The starting design is an antibody Fv, a pair of heavy and light variable domains, and it has no reliably predicted position on its target, the protein component of ribonuclease P from Actinomycetota. All structures and binding effects described here are computed, and none is measured.

Target sequence: MRKEARITSGKDYKDVYLNGKSAANKYLVVYFLKKRERGLRLGISISRKVGSAVIRNRIKRLLREAFRHNEAEIKQGYDIVFIVRQPIKGKSFHEVEKAFIDILLRVGLIEKRDETTSDSID

Starting design: VH: EVQLVQSGAEVKKPGSSVKVSCKASGYDFYTLAMHWVRQAPGQGLEWIGEIDDWFEIAKYNQKFKDRATLTVDKSTSTAYMELSSLRSEDTAVYYCARMILGFVDGAADVWGQGTLVTVSS VL: DIQMTQSPSSVSASVGDRVTITCKASQSASSWAAWYQQKPGKSPKLLIYKAKKLQSGVPSRFSDSGSGTDFTLTISSLQPEDFATYFCQQGGQRQSTFGGGTKVEIK

Backbone model:
């Protein structure tokens, strides 16, 4: 992931939680907040209980890559925070990307284009 | 396999405070918000608020915002609800509840057993 | 604030009866409602969420319908274990709101 597409302050994370909307699937909880400014920012929160630093850093890389692959399809003007759930541990990039797309489709941040990417993950 | 176990019943005097605990067990507890709901005898369910154990930030029903305090202890997987300046109309069963997977806003699939708080002179 | 108006407040019915409970939101906040069953002295039990998904272990005689602001719960053939109080809930952006409840009593 390139440039300043990351949420970097604790204040901004808290704002998304307090004032945004949320959803969950098996692997991810998402909070998202509409901003006045154009742009798209991503925050990723992973508890130490999910795994070691190596495991958590891998999960962050996979989610950032999923964001990079799909950024053009995501509605602009949002701060998006993902909280990682433990079943994601050990999953491939394709499985992580499917979960990423699924939750964003569910909340309307990615618009529906075909049904093969909209499988429910509960 | 998420279970919510609440502290025992309490009898309180008007003007005092009560603090109810809710200990959670289960694989994904720390990534889900905890809701607090009460039910006065013969009455319906009344939402008090919610707290996210990750952010430790609470949202309150406006009715309770001046008297209720929601907290969490991440180390023990325990949520707390404190209600101050108790009145007789605060007599109720107090529940903690966990939100449902797939819907994060408002629906609750796991409930604690309830804690009866009786406020009497 | 979203207010949920639930009706009727009580219904007296016999085993085998069809029972319908309605819930009206004061404004549309989502396309879904959740329905709970509560027996005396027990915690509420989630029956239906996502406006059509039965919770695991819930009999198929329970169904829901509705959209916008109007939602219904239907028990197609009332059984002895169904005598309880039922609550609706609509998720909102600021607060969760419950209906006032419907007590289903044996006639």
């Amino acid at each position: 992931m390139r440039k300043e597409a990351r949420i970097t302050s604790g204040k901004d994370y808290k704002d998304v939680y307090l004032n945004g909307k949320s959803a969950a699937n098996k692997y991810l909880v998402v909070y998202f907040l509409k901003k006045r400014e154009r742009g798209l920012r991503l925050g990723i929160s992973i508890s130490r209980k999910v795994g070691s630093a190596v495991i958590r850093n891998r999960i962050k890389r996979l989610l950032r890559e999923a964001f990079r692959h799909n950024e053009a399809e995501i509605k602009q003007g949002y701060d998006i925070v993902f909280i990682v759930r433990q079943p994601i541990k050990g999953k491939s990039f394709h499985e992580v990307e499917k979960a990423f797309i699924d939750i964003l489709l569910r909340v309307g941040l990615i618009e529906k284009r075909d049904e093969t990417t909209s499988d429910s993950i509960d | 396999e998420v279970q919510l176990v609440q502290s025992g019943a309490e009898v309180k005097k008007p003007g005092s405070s009560v603090k109810v605990s809710c200990k959670a067990s289960g694989y994904d507890f720390y990534t889900l918000a905890m809701h607090w709901v009460r039910q006065a005898p013969g009455q319906g369910l009344e939402w008090i608020g919610e707290i996210d154990d990750w952010f430790e930030i609470a949202k309150y029903n406006q009715k309770f915002k001046d008297r209720a305090t929601l907290t969490v202890d991440k180390s023990t997987s325990t949520a707390y609800m404190e209600l101050s300046s108790l009145r007789s109309e605060d007599t109720a069963v107090y529940y903690c509840a966990r939100m449902i997977l797939g819907f994060v806003d408002g629906a609750a699939d796991v409930w604690g057993q309830g804690t009866l708080v009786t406020v009497s002179s | 604030d979203i207010q949920m108006t639930q009706s009727p407040s009580s219904v007296s019915a016999s085993v085998g009866d069809r029972v319908t409970i309605t819930c009206k939101a004061s404004q549309s906040a989502s396309s879904w409602a959740a329905w709970y069953q509560q027996k005396p002295g027990k915690s509420p039990k989630l029956l239906i969420y996502k406006a059509k998904k039965l919770q695991s272990g819930v009999p198929s005689r329970f169904s829901d319908s509705g959209s916008g602001t109007d939602f219904t719960l239907t028990i197609s053939s009332l059984q002895p274990e169904d005598f309880a109080t039922y609550f609706c809930q609509q998720g909102g952006q600021r607060q969760s709101t419950f209906g006032g409840g419907t007590k289903v009593e044996i006639k």

Numbering runs sequentially along each chain, not by an antibody scheme. Binder residues are marked heavy or light, and all others belong to the target.

## Trial 1: Heavy 54, 102, 104 and 105

The heavy chain takes leucine in place of Trp54 in CDR-H2 and, in CDR-H3, lysine in place of Gly102, aspartate in place of Val104 and glutamate in place of Asp105. The original residues have no assignable contacts. Swapped into the starting design, these substitutions impair predicted binding and are dropped. The variant also lacks a dependable pose, so contacts offer no explanation.

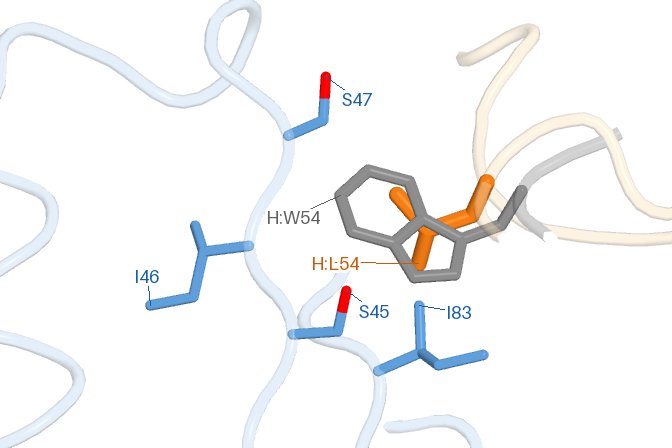
Leucine (orange) in place of heavy Trp54 (gray), with target Ser45, Ile46, Ser47 and Ile83 (blue). Each close-up shows one of several predicted models, with close polar atoms joined by dashes; some don't hold up in repeat predictions, and the text doesn't count them.

## Trial 2: Heavy 54 and 59, light 50 and 93

This trial puts alanine in place of heavy Trp54, tryptophan in place of heavy Lys59, glutamate in place of light Lys50 and tryptophan in place of light Gln93, across CDR-H2, CDR-L2 and CDR-L3. Swapping them in is expected to leave a weaker binder, so the starting design stays. Again, no pose is certain enough to suggest why.

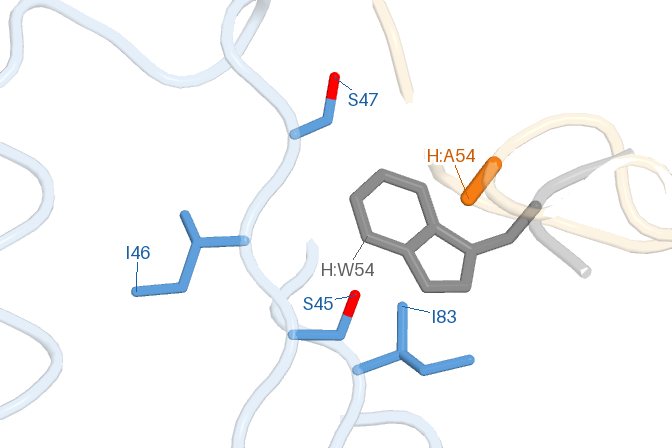
Alanine in place of heavy Trp54, with target Ser45, Ile46, Ser47 and Ile83.

## Trial 3: Heavy 57 and 103

Leucine stands in place of heavy Ile57 in CDR-H2, and glycine in place of heavy Phe103 in CDR-H3. The computed verdict is improved binding, making this the best design so far.

A defined pose now emerges. Heavy Leu57 lies against target Lys14, Tyr17 and Leu18, and its backbone hydrogen-bonds to Tyr17. Heavy Gly103 forms a backbone-to-backbone hydrogen bond with target Ala24. Leucine may fit the helix's nonpolar surface while glycine lets the loop approach the strand, but their contributions cannot be separated.

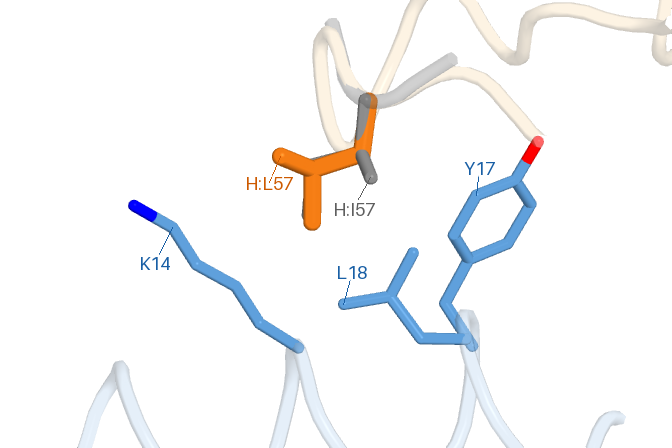
Leucine in place of heavy Ile57, with target Lys14, Tyr17 and Leu18.

## Trial 4: Heavy 52, 54 and 104

Leucine goes in place of heavy Asp52, which hydrogen-bonds to target Tyr31 and, through its backbone, Tyr17. Alanine goes in place of heavy Trp54, which bonds to Ser45 and covers Ile46, Ser47 and Ile83, and aspartate in place of heavy Val104, which grazes Ser22 and Ala23. Our model estimates that binding strengthens, and all three carry forward.

The pose shifts. Heavy Leu52 rests on both tyrosines, heavy Ala54 touches Ile83, and heavy Asp104 hydrogen-bonds to Ser22. Heavy Tyr30 leaves Lys49 and takes over much of the tryptophan's site. Plausibly, the aromatic patch suits leucine better than a carboxylate, which is costly to bury.

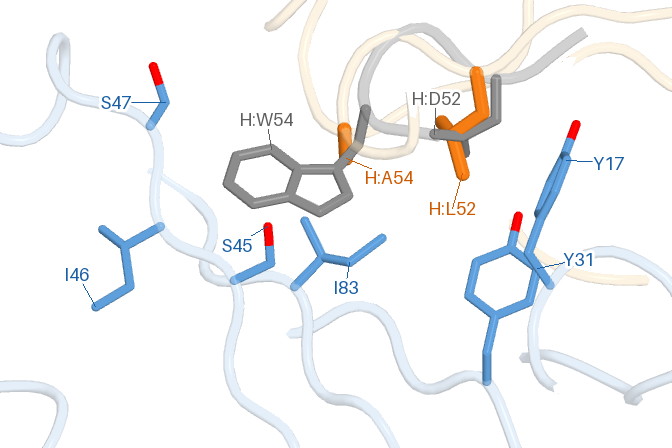
Alanine in place of heavy Trp54 and leucine in place of heavy Asp52, with target Tyr17, Tyr31, Ser45 and Ile83.

## Trial 5: Heavy 28 and 59, light 94

Leucine is tried in place of both heavy Asp28, which skims target Arg85 and Gln86 from CDR-H1, and heavy Lys59, which rests on Leu18. Threonine comes in place of light Arg94, which brushes Leu18. Swapped into the best design so far, the set severely impairs predicted binding and is discarded. The binder no longer settles into a reliable pose, so the cause cannot be traced to one substitution.

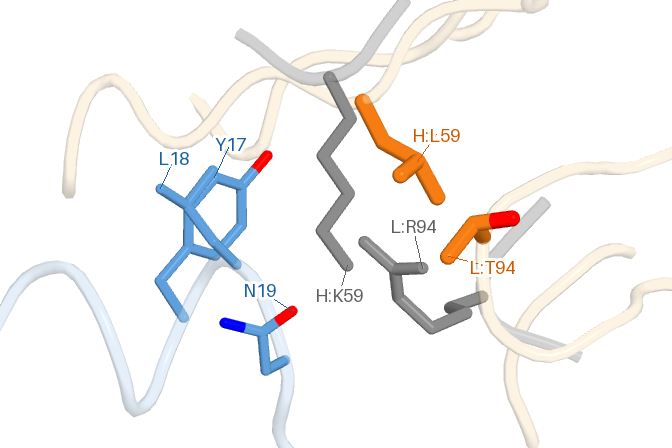
Threonine in place of light Arg94 and leucine in place of heavy Lys59, laid onto the earlier design's pose, with target Tyr17, Leu18 and Asn19.

## Trial 6: Heavy 28 and 102, light 94

Tyrosine in place of heavy Asp28 and asparagine in place of light Arg94 accompany valine in place of heavy Gly102, which just reaches target Ala24. Swapping these in is predicted to leave a much weaker binder, and none is kept.

Heavy Tyr28 finds no lasting partner, and heavy Phe55 loses Tyr31. However, heavy Val102 meets Ser22 and Tyr31, and light Asn94 bonds to the Leu18 backbone, so the contacts do not explain so large a loss.

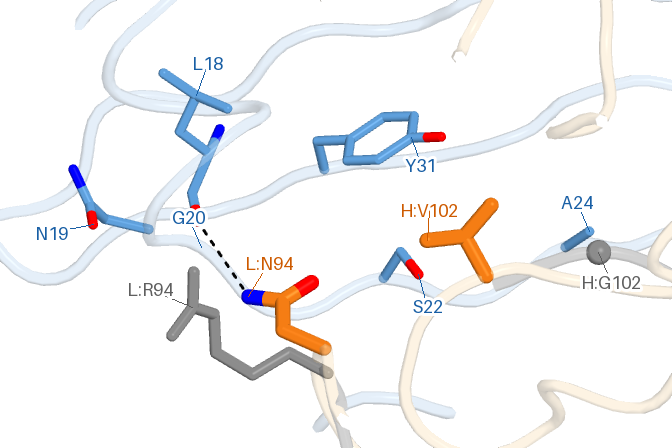
Asparagine in place of light Arg94 and valine in place of heavy Gly102, with target Leu18, Ser22, Ala24 and Tyr31.

## Trial 7: Heavy 32

The only substitution is tyrosine in place of heavy Leu32, a CDR-H1 residue in marginal contact with target Arg85. The verdict is improved predicted binding, and the tyrosine is retained.

Heavy Tyr32 packs against Arg85, which also gains hydrogen bonds from heavy Thr31 and the backbone of heavy Leu101, although heavy Phe55 loses Tyr31. Aromatic rings pair well with arginine's flat, charged group, and this one may steady it for its neighbours.

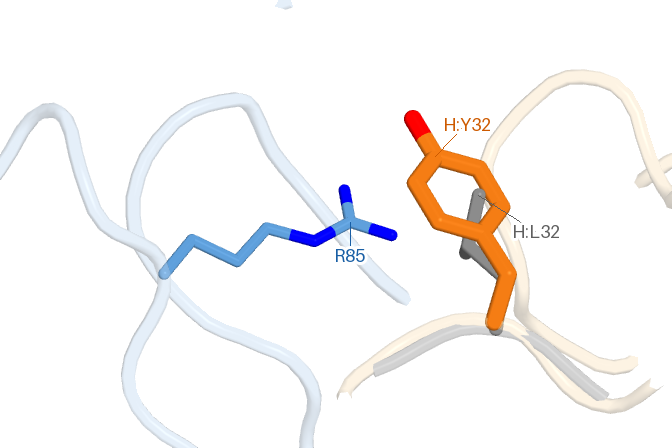
Tyrosine in place of heavy Leu32, with target Arg85.

## Trial 8: Heavy 55, 105 and 108

Leucine comes in place of heavy Phe55, which spans target Tyr13, Tyr17, Val81 and Ile83. CDR-H3 takes glutamate in place of heavy Asp105, which touches Ala23, and serine in place of heavy Ala108, which has no regular partner. Our model estimates essentially unchanged binding, so the best design so far stands.

Heavy Leu55 keeps only Tyr17, and neither new CDR-H3 residue holds a contact. Gains at Tyr17, Ser45 and Ile46 may offset the losses, including those at Arg85.

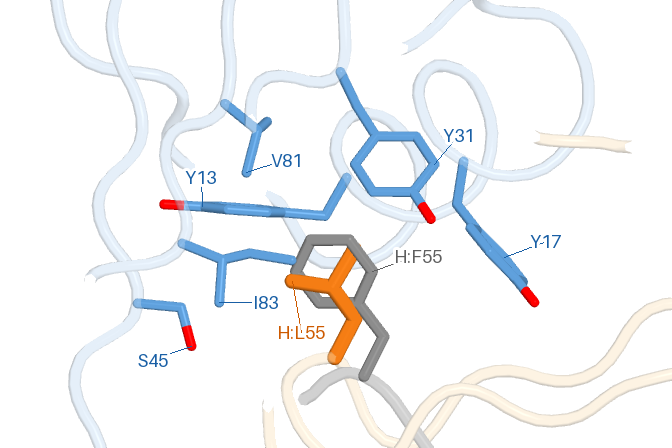
Leucine in place of heavy Phe55, with target Tyr13, Tyr17, Val81 and Ile83.

## Trial 9: Heavy 33 and 105

Glutamate in place of heavy Asp105 returns, now with asparagine in place of heavy Ala33, a CDR-H1 residue without a stable contact. Swapped into the best design so far, the pair does not appreciably alter predicted binding and is not adopted.

Heavy Asn33 hydrogen-bonds to target Tyr31, and heavy Glu105 preserves the Ala23 contact. Heavy Glu50 loses its hydrogen bond to Tyr17, so one bond may simply replace another.

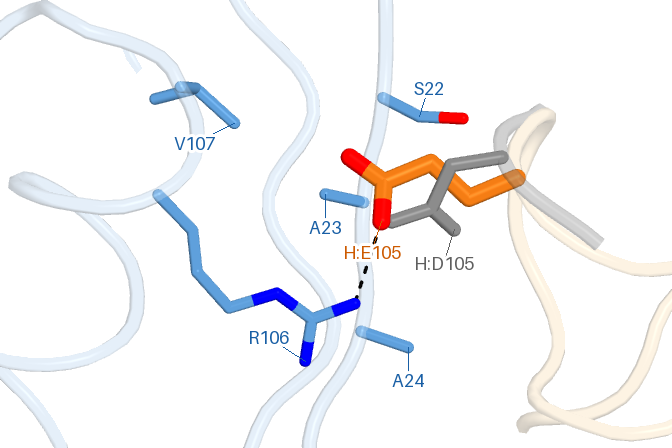
Glutamate in place of heavy Asp105, with target Ser22, Ala23 and Ala24.

## Trial 10: Heavy 55

Leucine in place of heavy Phe55 is tested alone, removing the ring from target Tyr13, Tyr17, Val81 and Ile83. Swapping it in is expected to leave an about equally good binder, and phenylalanine stays.

Heavy Leu55 touches Tyr17 and Ile83, and the surrounding contacts rearrange as in trial 8. A smaller hydrophobic side chain apparently suffices here.

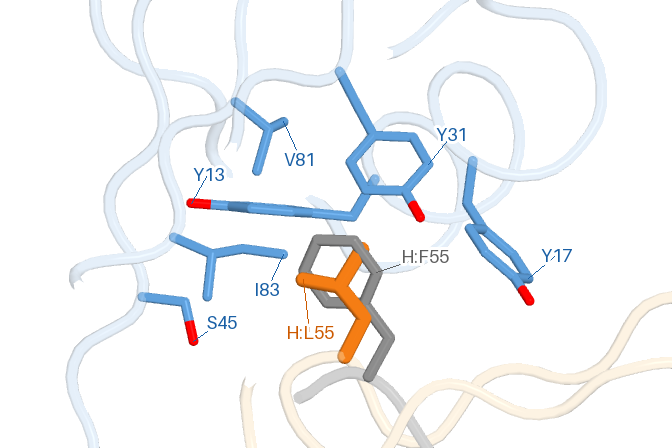
Leucine in place of heavy Phe55, with target Tyr13, Tyr17, Val81 and Ile83.

## Trial 11: Heavy 30, 34, 53 and 55

Aspartate goes in place of heavy Tyr30, which bonds to target Ser45 and lies over Ile46, Ser47 and Ile83. With it come leucine in place of heavy Phe55 and, at two positions lacking steady contacts, threonine in place of heavy Met34 and proline in place of heavy Asp53. The modelled verdict is improved binding, and all four carry forward.

Heavy Asp30 hydrogen-bonds to Ser47 and forms a salt bridge with Lys49. Heavy Leu55 again meets Tyr17 and Ile83, while heavy Asp104 loses hydrogen bonds to Ser22. Since the leucine alone is neutral, charge pairing is the likeliest explanation, although heavy Thr34 and Pro53, still off the target, may shape the loops.

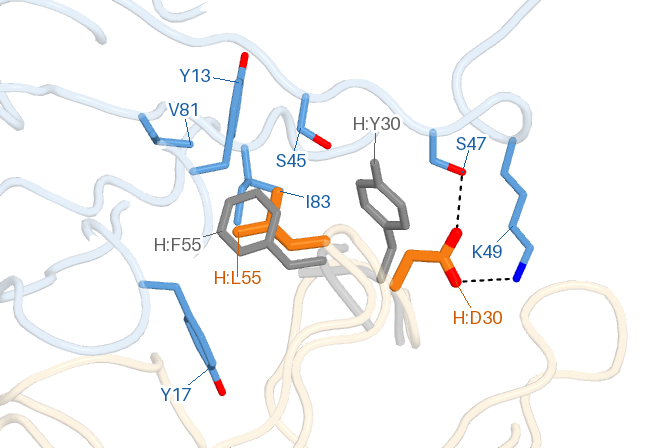
Leucine in place of heavy Phe55 and aspartate in place of heavy Tyr30, with target Tyr17, Ser47, Lys49 and Ile83.

## Trial 12: Heavy 28, 32 and 54, light 94

This trial puts leucine in place of heavy Asp28, which bonds to the target Gln86 backbone, and glutamate in place of heavy Tyr32, which rests on Arg85. It adds phenylalanine in place of heavy Ala54, which contacts Ser45 and Ile83, and threonine in place of light Arg94, which grazes Leu18 and Asn19. Our model estimates greatly diminished binding, and the set is rejected.

The pose shifts. Heavy Leu28 touches Lys49 and Gln86 without the hydrogen bond, heavy Glu32 forms a salt bridge with Arg85, and heavy Phe54 covers Ser45 through Ser47 and Ile83. Heavy Thr31 loses Ile83 and Arg85, a displacement that may outweigh the new contacts.

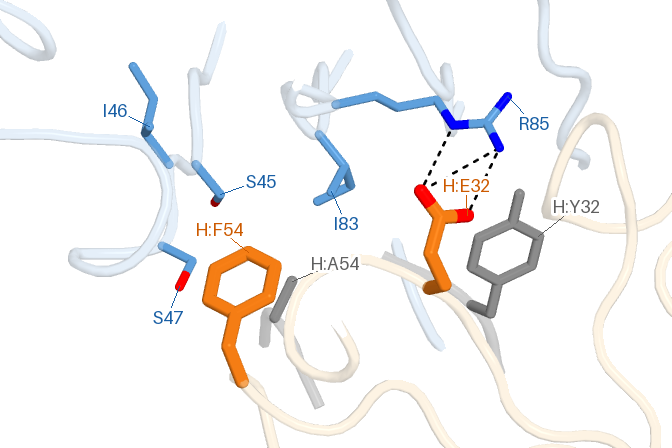
Phenylalanine in place of heavy Ala54 and glutamate in place of heavy Tyr32, with target Ser45, Ile46, Ser47, Ile83 and Arg85.

## Trial 13: Heavy 52 and 101, light 94

Arginine comes in place of heavy Leu52, which sits among target Tyr17, Tyr31 and Ile83. Lysine in place of heavy Leu101, which skims Ala24 and Arg85, and leucine in place of light Arg94 complete the set. Swapped into the best design so far, they sharply impair predicted binding and are dropped.

Heavy Arg52 keeps the same neighbours and hydrogen-bonds to Tyr31, heavy Lys101 stays peripheral, and light Leu94 has no steady contact. Heavy Glu50 no longer packs against Tyr17. Burying a charge at heavy 52 is a plausible cost, consistent with trial 4, but is not isolated.

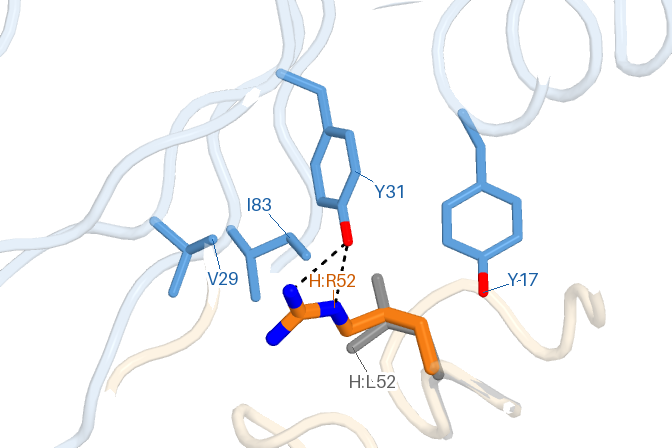
Arginine in place of heavy Leu52, with target Tyr17, Val29, Tyr31 and Ile83.

## Trial 14: Heavy 100, 101 and 106, light 93

CDR-H3 takes proline in place of heavy Ile100, alanine in place of heavy Leu101 and aspartate in place of heavy Gly106; of these, only the leucine brushes the target. Threonine goes in place of light Gln93, which touches target Asn19. Swapping these in is predicted to leave a comparable binder, and they are not kept.

Heavy Ala101 grazes Ala24 and Val29, and the other three hold no contact. Heavy Lys59 and light Arg94 gain hydrogen bonds to the target backbone, perhaps compensating for the lost Asn19 contact.

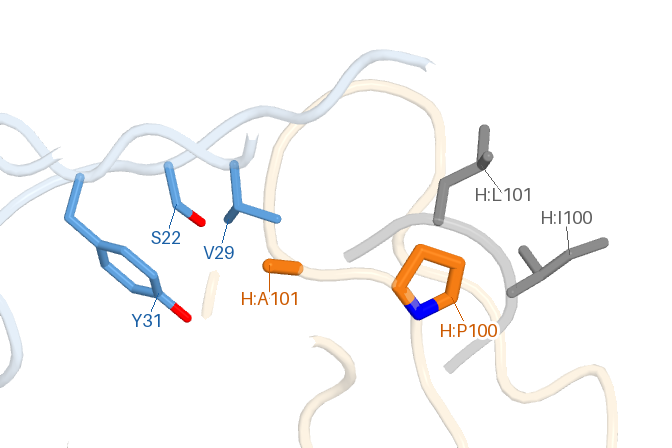
Alanine in place of heavy Leu101 and proline in place of heavy Ile100, with the old binder laid onto the new pose beside target Ser22, Val29 and Tyr31.

## The resulting design

The best design overall comes from trial 11 and includes the substitutions of trials 3, 4 and 7. It has a confidently modelled interface and is predicted to bind far better than the start.

Final design: VH: EVQLVQSGAEVKKPGSSVKVSCKASGYDFDTYATHWVRQAPGQGLEWIGEILPALELAKYNQKFKDRATLTVDKSTSTAYMELSSLRSEDTAVYYCARMILGGDDGAADVWGQGTLVTVSS VL: DIQMTQSPSSVSASVGDRVTITCKASQSASSWAAWYQQKPGKSPKLLIYKAKKLQSGVPSRFSDSGSGTDFTLTISSLQPEDFATYFCQQGGQRQSTFGGGTKVEIK

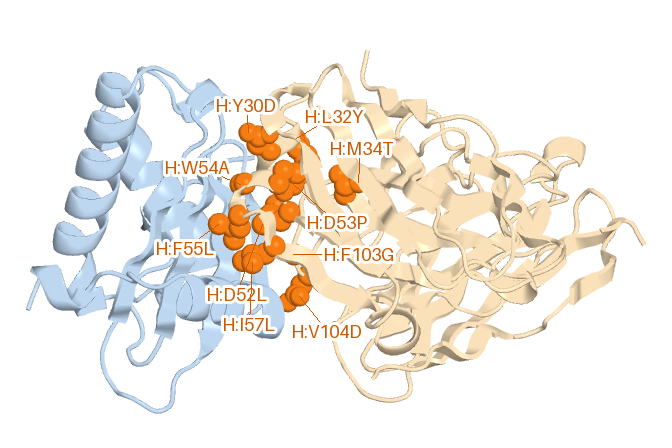
The final complex, with the target pale blue, the binder pale orange and side chains that differ from the start as orange spheres.

The predictions favor a compact, nonpolar CDR-H2. Leucines at heavy 52, 55 and 57 surround target Tyr17 and extend to Lys14, Tyr31 and Ile83, with a small alanine at heavy 54; phenylalanine serves about equally at heavy 55. Heavy Glu50 hydrogen-bonds to Tyr17, and heavy Lys59 lies along Tyr17 and Leu18. Beside this core, they favor a CDR-H1 that complements the target's basic residues: aspartate at heavy 30 for Ser47 and Lys49, and threonine and tyrosine at heavy 31 and 32 for Arg85, with aspartate at heavy 28 bonding to the Gln86 backbone.

They argue against a charge at heavy 52 and a bulky ring at heavy 54, though only through combined substitutions. Replacing light Arg94 or heavy Asp28 also warrants caution. Every large predicted loss removes the arginine, despite its faint contacts, and most remove the aspartate, but neither is tested alone.